The target is an Mss4-like protein from Dictyostelia, or possibly one domain of it: MENQQPGQQQQQQQEEEQPQLIEREIEGVTVIPPPFIQDPINSDTNIIQKQEVEPSTETRDDTSRDLLKTIHCRLCDCKILTPKNAKLVEKQITLIHKKQSNTAEELKYMWFLPDMFSFENIAFSKDVNATHKYLTCAECEAEVIGIHYISSKENYVAHDRIIYK

The starting design is an 84-residue minibinder: MTPAEILQRILSGERVEEVAREEELSPEAREVVRLLRERYRGQDEPLIILSEGNAYEVVRRGEFVLMQRIYPDQAENPRNLPFQ

The two are predicted to dock like this:
């Protein structure tokens, strides 16, 4: 189905200050590459349901649900998130592994951050289906520790994938 | 343009050098930027985003966008800076 006419945004002349639309006469929606990748989680993915224990009261305030300890990367020990910058929530989120393409884990305990600038150290992956990006430690990038939702701008870091200090 | 809008544009695939540069720096961030320029003399500088008095270095490495908060004492010791 033809859902839009390419000519309006490509009314730019081929007098070409900006050759974004060099193939204007043959351009169509089919020559525009997708802005995202397909979800690595598919019907063949082995999804593991983790049995998780709620984070201890040493790491979370029982009333406010605030983070009470610093979150560090499990592998390289860099600082990711400091106290009071996240709240513990129960939200079922499936996370991939960076080095393992056929399994994923469904996890329940998440540190929620409404503001990307609350991170001390983080890396954002490319878009997945225009819905989310996976989060890793920026220092080592060894493993997915969380997820960023593009439209809501919410961030979640999985309790099961980090350490506290 | 707000710091959040700058970061969102980078996350959506815009190149770091094409995103509008921030214009105002806190005193701490100004010192960090000065030290980063000395460290990267003769190279393209990273994008520095300022948000509520804090400075963040943002770079694209491959398909990832990396962000790290920068403190003045880190900038005074270049061995402790996050991105090369």
């Amino acid at each position: 189905m033809e859902n839009q006419q390419p000519g309006q945004q490509q009314q730019q002349q081929q007098e070409e200050e900006q050759p974004q639309l060099i193939e204007r006469e043959i351009e169509g929606v089919t020559v525009i590459p997708p802005p995202f990748i397909q979800d690595p989680i598919n019907s063949d993915t082995n999804i593991i349901q983790k049995q998780e224990v709620e984070p201890s009261t040493e790491t979370r305030d029982d009333t406010s649900r605030d983070l009470l300890k610093t979150i560090h990367c499990r592998l390289c020990d860099c600082k990711i998130l400091t106290p009071k910058n996240a709240k513990l929530v129960e939200k079922q989120i499936t996370l991939i592994h960076k080095k393992q393409s056929n399994t994923a884990e469904e996890l329940k305990y998440m540190w929620f951050l409404p503001d990307m600038f609350s991170f001390e150290n983080i890396a954002f992956s490319k878009d997945v289906n225009a819905t989310h990006k996976y989060l890793t430690c920026a220092e080592c990038e060894a493993e997915v520790i969380g997820i960023h939702y593009i439209s809501s701008k919410e961030n979640y870091v999985a309790h099961d994938r980090i350490i506290y200090k | 343009m707000t710091p959040a809008e700058i970061l969102q544009r980078i996350l959506s695939g815009e190149r770091v050098e094409e995103v509008a540069r921030e214009e105002e720096l806190s005193p701490e961030a100004r010192e960090v930027v000065r030290l980063l320029r000395e460290r990267y003399r003769g190279q393209d500088e990273p994008l520095i985003i300022l948000s509520e008095g804090n400075a963040y270095e943002v770079v694209r490495r491959g398909e990832f966008v990396l962000m790290q908060r920068i403190y003045p004492d880190q900038a005074e010791n270049p061995r402790n800076l996050p991105f090369q």

The site centres on target residues 116 to 126. The binder's third strand pairs with the backbone of target Glu120, Ile122 and Phe124, while its first helix lies against target Met116, Phe117, Phe124 and Lys133. All structures and binding outcomes here are computed, not measured. Each mutant is built on and compared with the baseline, the best design so far.

Changing leucine 7 to phenylalanine and arginine 61 to histidine is predicted to weaken binding. In the first helix, Phe7 keeps target Met116 but trades Phe117 for Phe124, while His61 in the second strand gains a hydrogen bond to target Glu141. Losing Phe117 may be the cost, though neither change is tested alone.

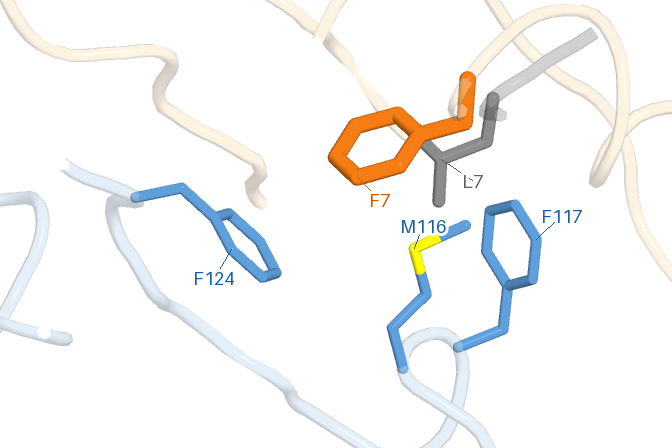
Leucine 7 to phenylalanine beside target Met116, Phe117 and Phe124, with the old side chain gray, the new one orange and target residues blue. Here and below, any dashes link polar atoms that lie close in one sampled model; only those that persist from model to model count as bonds in the text.

Phenylalanine 64 to tryptophan leaves predicted binding about the same. This third-strand position still covers target Lys98, Ala123, Phe124 and Ser125, and the larger ring reaches Thr136. Binder Gln68 loses its hydrogen bond to target Asn121, perhaps offsetting the gain.

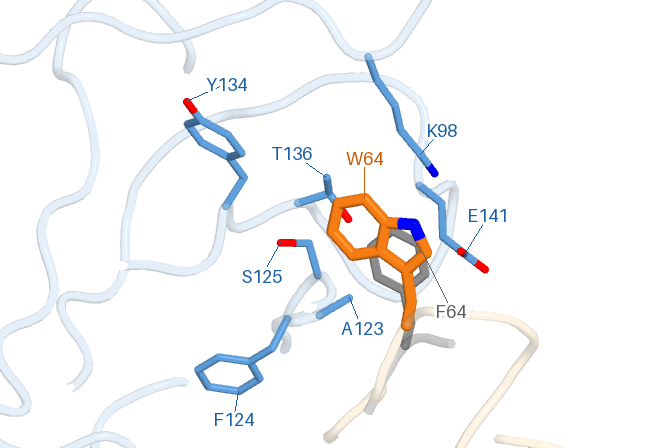
Phenylalanine 64 to tryptophan near target Lys98, Ala123, Phe124, Ser125 and Thr136.

Together, glutamate 63 to aspartate and methionine 67 to leucine have little predicted effect. Loop residue Asp63 forms a salt bridge with target Lys126. In the third strand, Leu67 preserves methionine's contacts with target Phe117 and Ile122 and adds Phe124, so it appears to fill the same hydrophobic role.

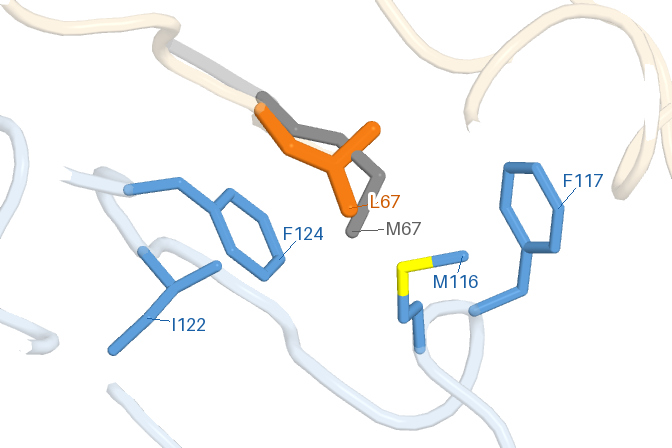
Methionine 67 to leucine among target Met116, Phe117, Ile122 and Phe124.

Leucine 11 to lysine is predicted to weaken binding greatly. The leucine, in the first helix, rests against target Phe124 and Lys133 and makes a backbone hydrogen bond to the latter. Lysine only grazes Lys133. A positive charge probably fits poorly between an aromatic ring and another lysine.

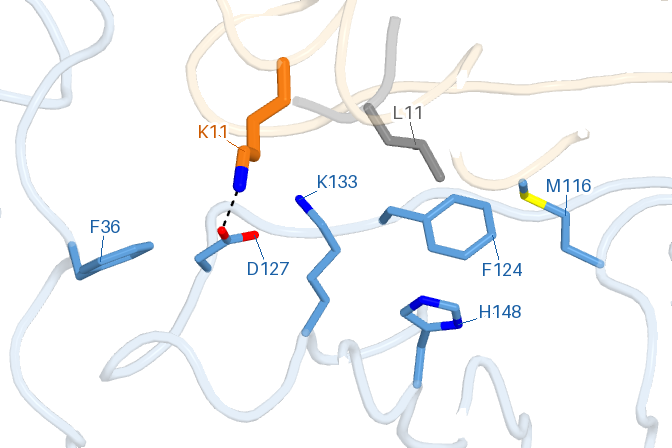
Leucine 11 to lysine near target Phe124 and Lys133.

Predicted binding weakens with leucine 66 to phenylalanine plus arginine 69 to lysine, both in the third strand. Phe66 adds target Glu141 to its contacts with Ala123 and Ala138, and Lys69 retains both the backbone pairing and the salt bridge with target Glu120. The binder shifts, but these contacts do not explain the decline.

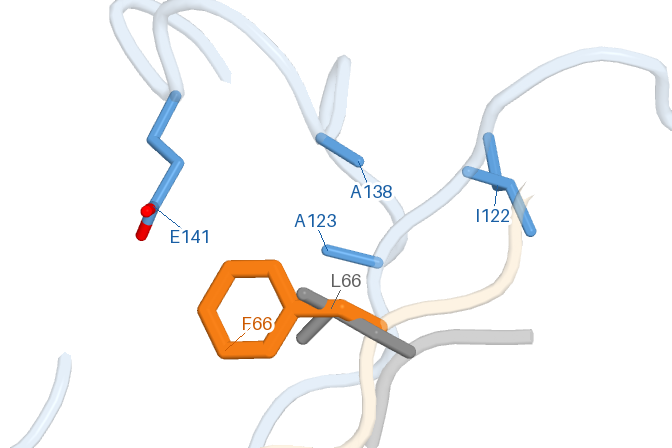
Leucine 66 to phenylalanine near target Ala123, Ala138 and Glu141.

Leucine 66 to isoleucine makes no appreciable difference to predicted binding. Both side chains sit against target Ala123 and Ala138, suggesting that this small patch accepts either aliphatic shape.

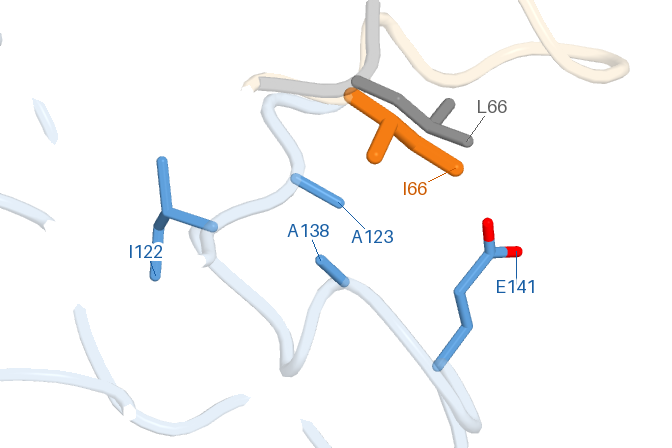
Leucine 66 to isoleucine near target Ala123 and Ala138.

Arginine 69 to glutamate is predicted to weaken binding. The backbone hydrogen bond with target Glu120 survives, but the salt bridge gives way to two neighbouring negative charges, which likely repel each other.

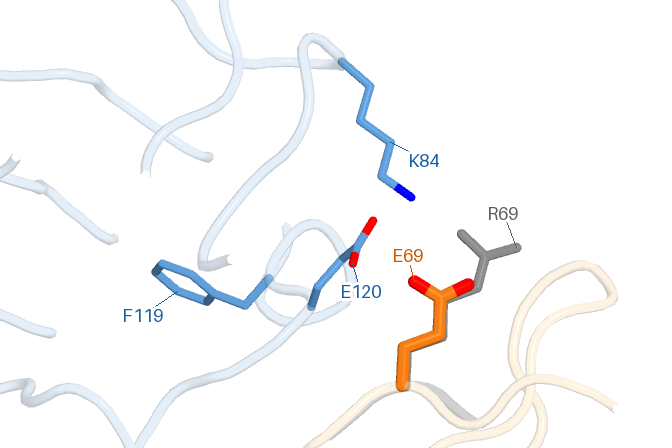
Arginine 69 to glutamate near target Lys84, Phe119 and Glu120.

With proline 82 to alanine, predicted binding is essentially unchanged. Neither residue has a lasting contact with the target from this loop. The adjacent binder Phe83 leaves target Ala138 at no evident cost.

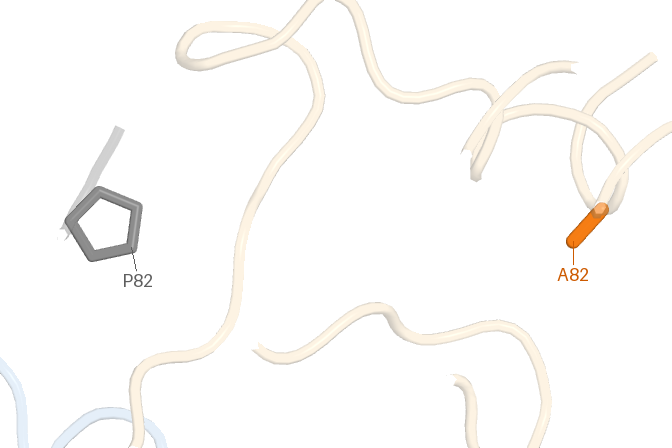
Proline 82 to alanine, with no target residue close enough to draw.

Glutamine 74 to methionine is predicted to strengthen binding, and this mutant becomes the baseline. The loop position makes no persistent target contact before or after. The binder shifts and its Phe83 leaves target Ala138, but the contacts offer no reason for the gain.

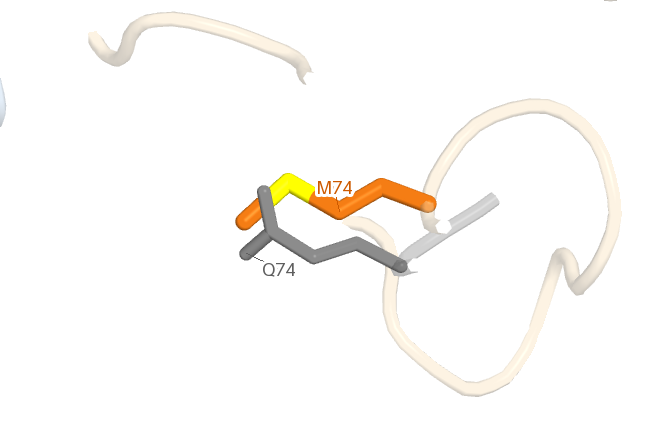
Glutamine 74 to methionine, with no target residue close enough to draw.

Glutamine 8 to methionine is predicted to weaken binding. From the first helix, the baseline glutamine touches target Met116 and Lys153 and hydrogen bonds to His148. Methionine keeps only Met116, suggesting that a polar tip suits this partly polar surface better.

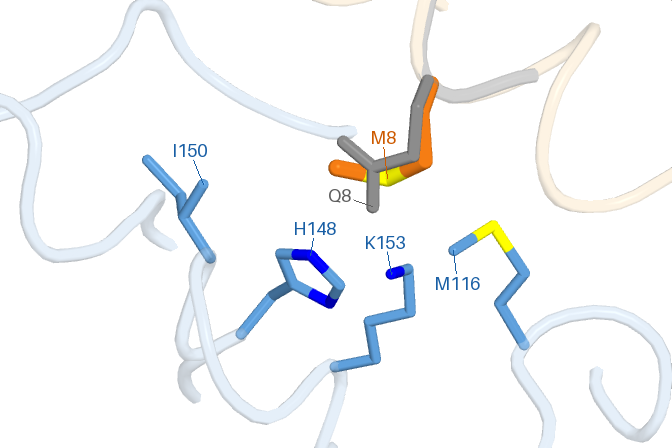
Glutamine 8 to methionine near target Met116, His148 and Lys153.

Predicted binding falls sharply with tyrosine 71 to lysine. In the loop after the third strand, the tyrosine lies against target Glu120 and hydrogen bonds to it. Lysine makes no stable contact despite its complementary charge, so the ring's shape and placement seem to matter more.

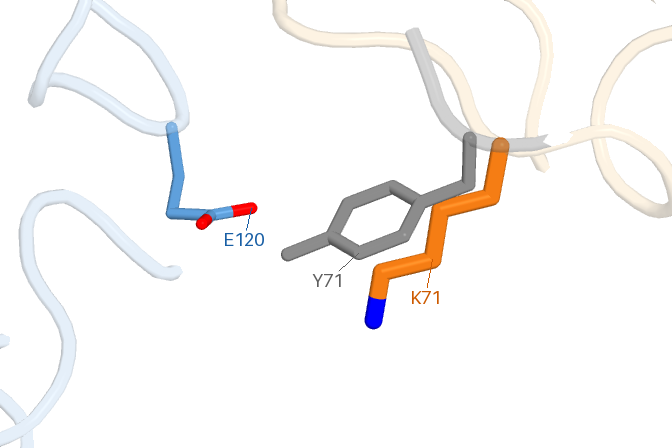
Tyrosine 71 to lysine near target Glu120.

Tyrosine 56 to phenylalanine is predicted to weaken binding. This second-strand ring still meets target Phe117, but without the hydroxyl it loses the hydrogen bond to that residue's backbone. That bond probably helps seat the binder, whose Gln8 also slips off target Met116.

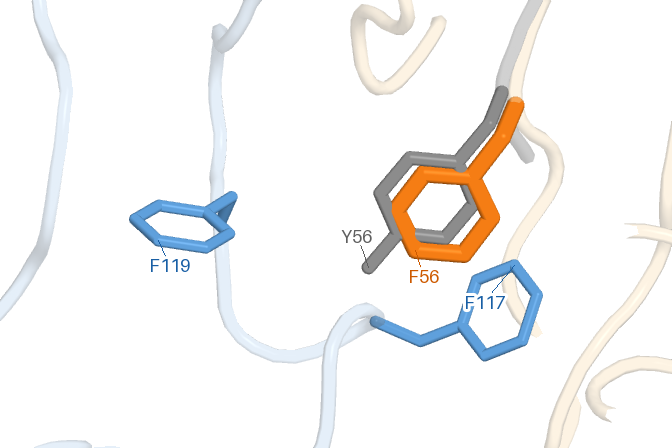
Tyrosine 56 to phenylalanine near target Phe117 and Phe119.

Combining serine 51 to alanine with arginine 61 to lysine weakens predicted binding. Ala51 in the first strand touches target Phe117 as serine does, and Lys61 gains a salt bridge to target Glu141. The contacts leave the loss unexplained, and it cannot be assigned to either change.

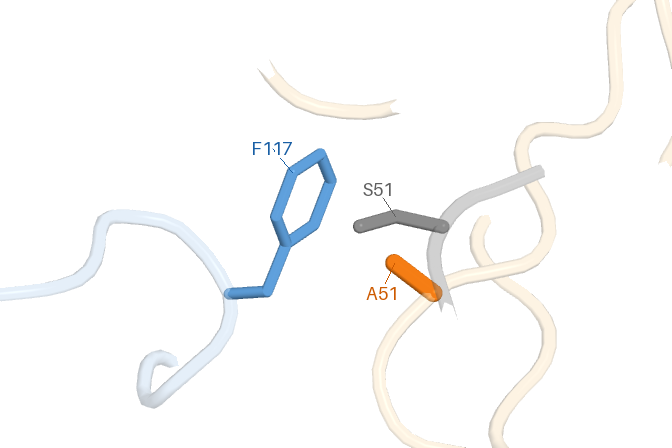
Serine 51 to alanine beside target Phe117.

Tyrosine 56 to methionine with methionine 67 to valine is predicted to weaken binding severely. Met56 touches target Phe117 but loses the hydrogen bond to its backbone. The shorter Val67 keeps its strand pairing, yet its side chain meets target Phe124 instead of Phe117 and Ile122. Binder Leu7 also leaves Phe117, so the cluster around that ring appears to loosen, possibly through both changes.

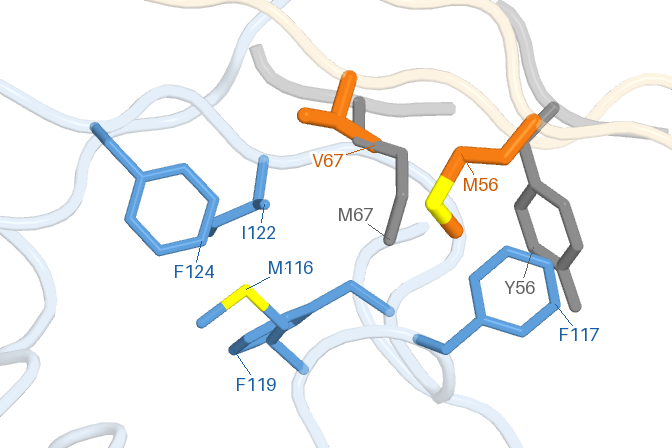
Methionine 67 to valine and tyrosine 56 to methionine near target Phe117, Ile122 and Phe124.

Alanine 4 to glutamate and asparagine 80 to leucine are together predicted to strengthen binding, and both join Met74 in the baseline. Like alanine, Glu4 in the first helix only brushes target Met116 and Phe117, though it also approaches Lys153. Loop position 80 stays clear of the target. Attraction to Lys153 may help, but the evidence is thin and neither change is isolated.

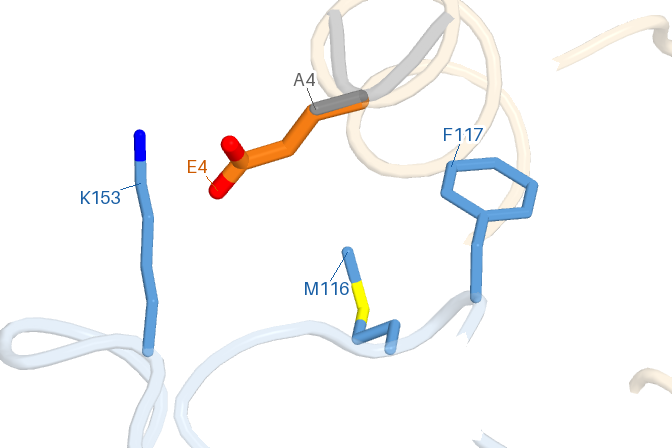
Alanine 4 to glutamate near target Met116, Phe117 and Lys153.

On this baseline, glutamine 8 to methionine is predicted to weaken binding greatly. Here both side chains contact only target Met116, so the local contacts do not account for the result. As the binder shifts, its Tyr71 stops resting on target Glu120, and a new salt bridge from binder Glu4 to target Lys153 fails to compensate.

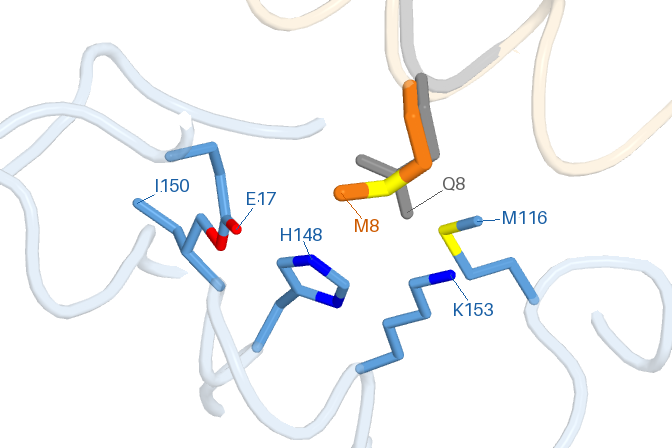
Glutamine 8 to methionine near target Met116, His148, Ile150 and Lys153.

Valine 19 to serine is predicted to strengthen binding and is carried into the baseline. Neither residue holds a target contact from this loop, so the effect is presumably indirect. In the shifted complex, binder Met67 settles against target Ile122, and binder Gln68 meets target Ala138 and hydrogen bonds to Glu139. The salt bridge from binder Glu63 to target Lys126 is lost.

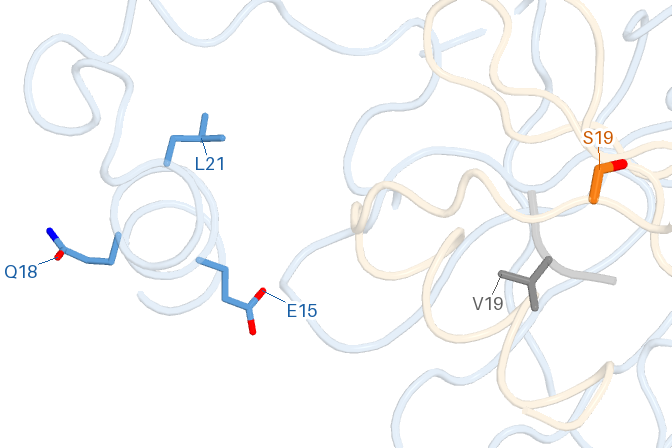
Valine 19 to serine near target Glu15, Gln18 and Leu21.

Glutamate 52 to leucine leaves predicted binding roughly level. The loop glutamate forms a salt bridge with target Lys84 but also lies near the negative Asp115. Leucine engages neither, so the lost attraction and relieved repulsion may cancel.

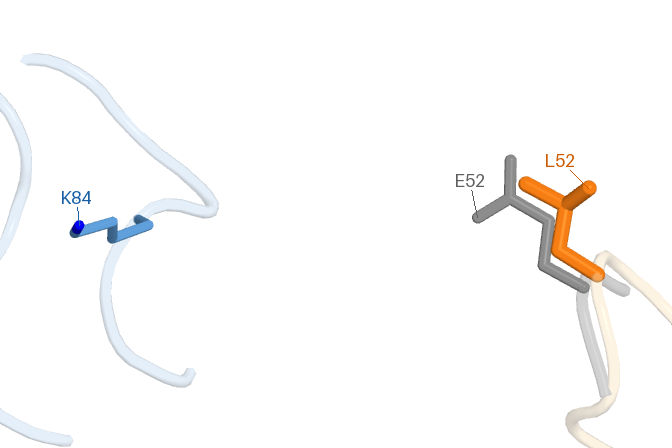
Glutamate 52 to leucine near target Lys84.

The best design carries alanine 4 to glutamate, valine 19 to serine, glutamine 74 to methionine and asparagine 80 to leucine, and is predicted to bind far more strongly than the start: MTPEEILQRILSGERVEESAREEELSPEAREVVRLLRERYRGQDEPLIILSEGNAYEVVRRGEFVLMQRIYPDMAENPRLLPFQ

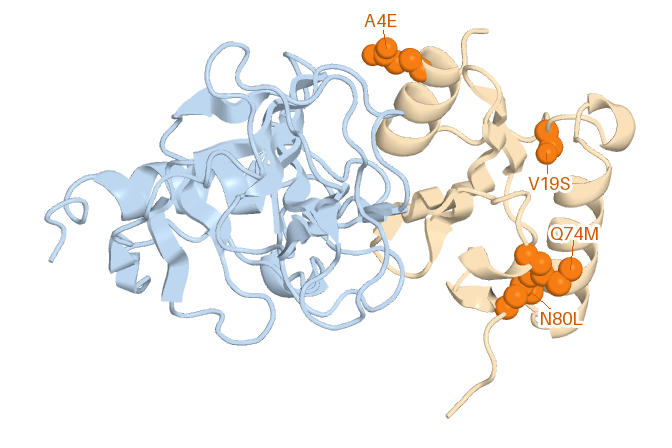
The final complex, with the target pale blue, the binder pale orange and side chains that differ from the start as orange spheres.

The predictions favor a binder that pairs a strand with target residues 120 to 124 and surrounds the hydrophobic patch of target Met116, Phe117, Ile122 and Phe124. On the binder, this means leucine at 11, probably leucine at 7, methionine or leucine at 67, and tyrosine at 56 for its hydrogen bond to the target backbone. Binder Arg69 and Tyr71 supply a positive charge and a hydrogen-bonding ring for target Glu120, and position 8 does better with glutamine than methionine. Position 64 accepts phenylalanine or tryptophan, and 66 leucine or isoleucine.

The predictions disfavor lysine at binder positions 11 and 71, a negative charge at 69 and removal of the hydroxyl at 56, while mutants that add salt bridges at the rim do not reliably improve. The computed gains come from positions with little or no direct contact, so they favor preserving the central interface and varying its surroundings, although why those changes help remains uncertain.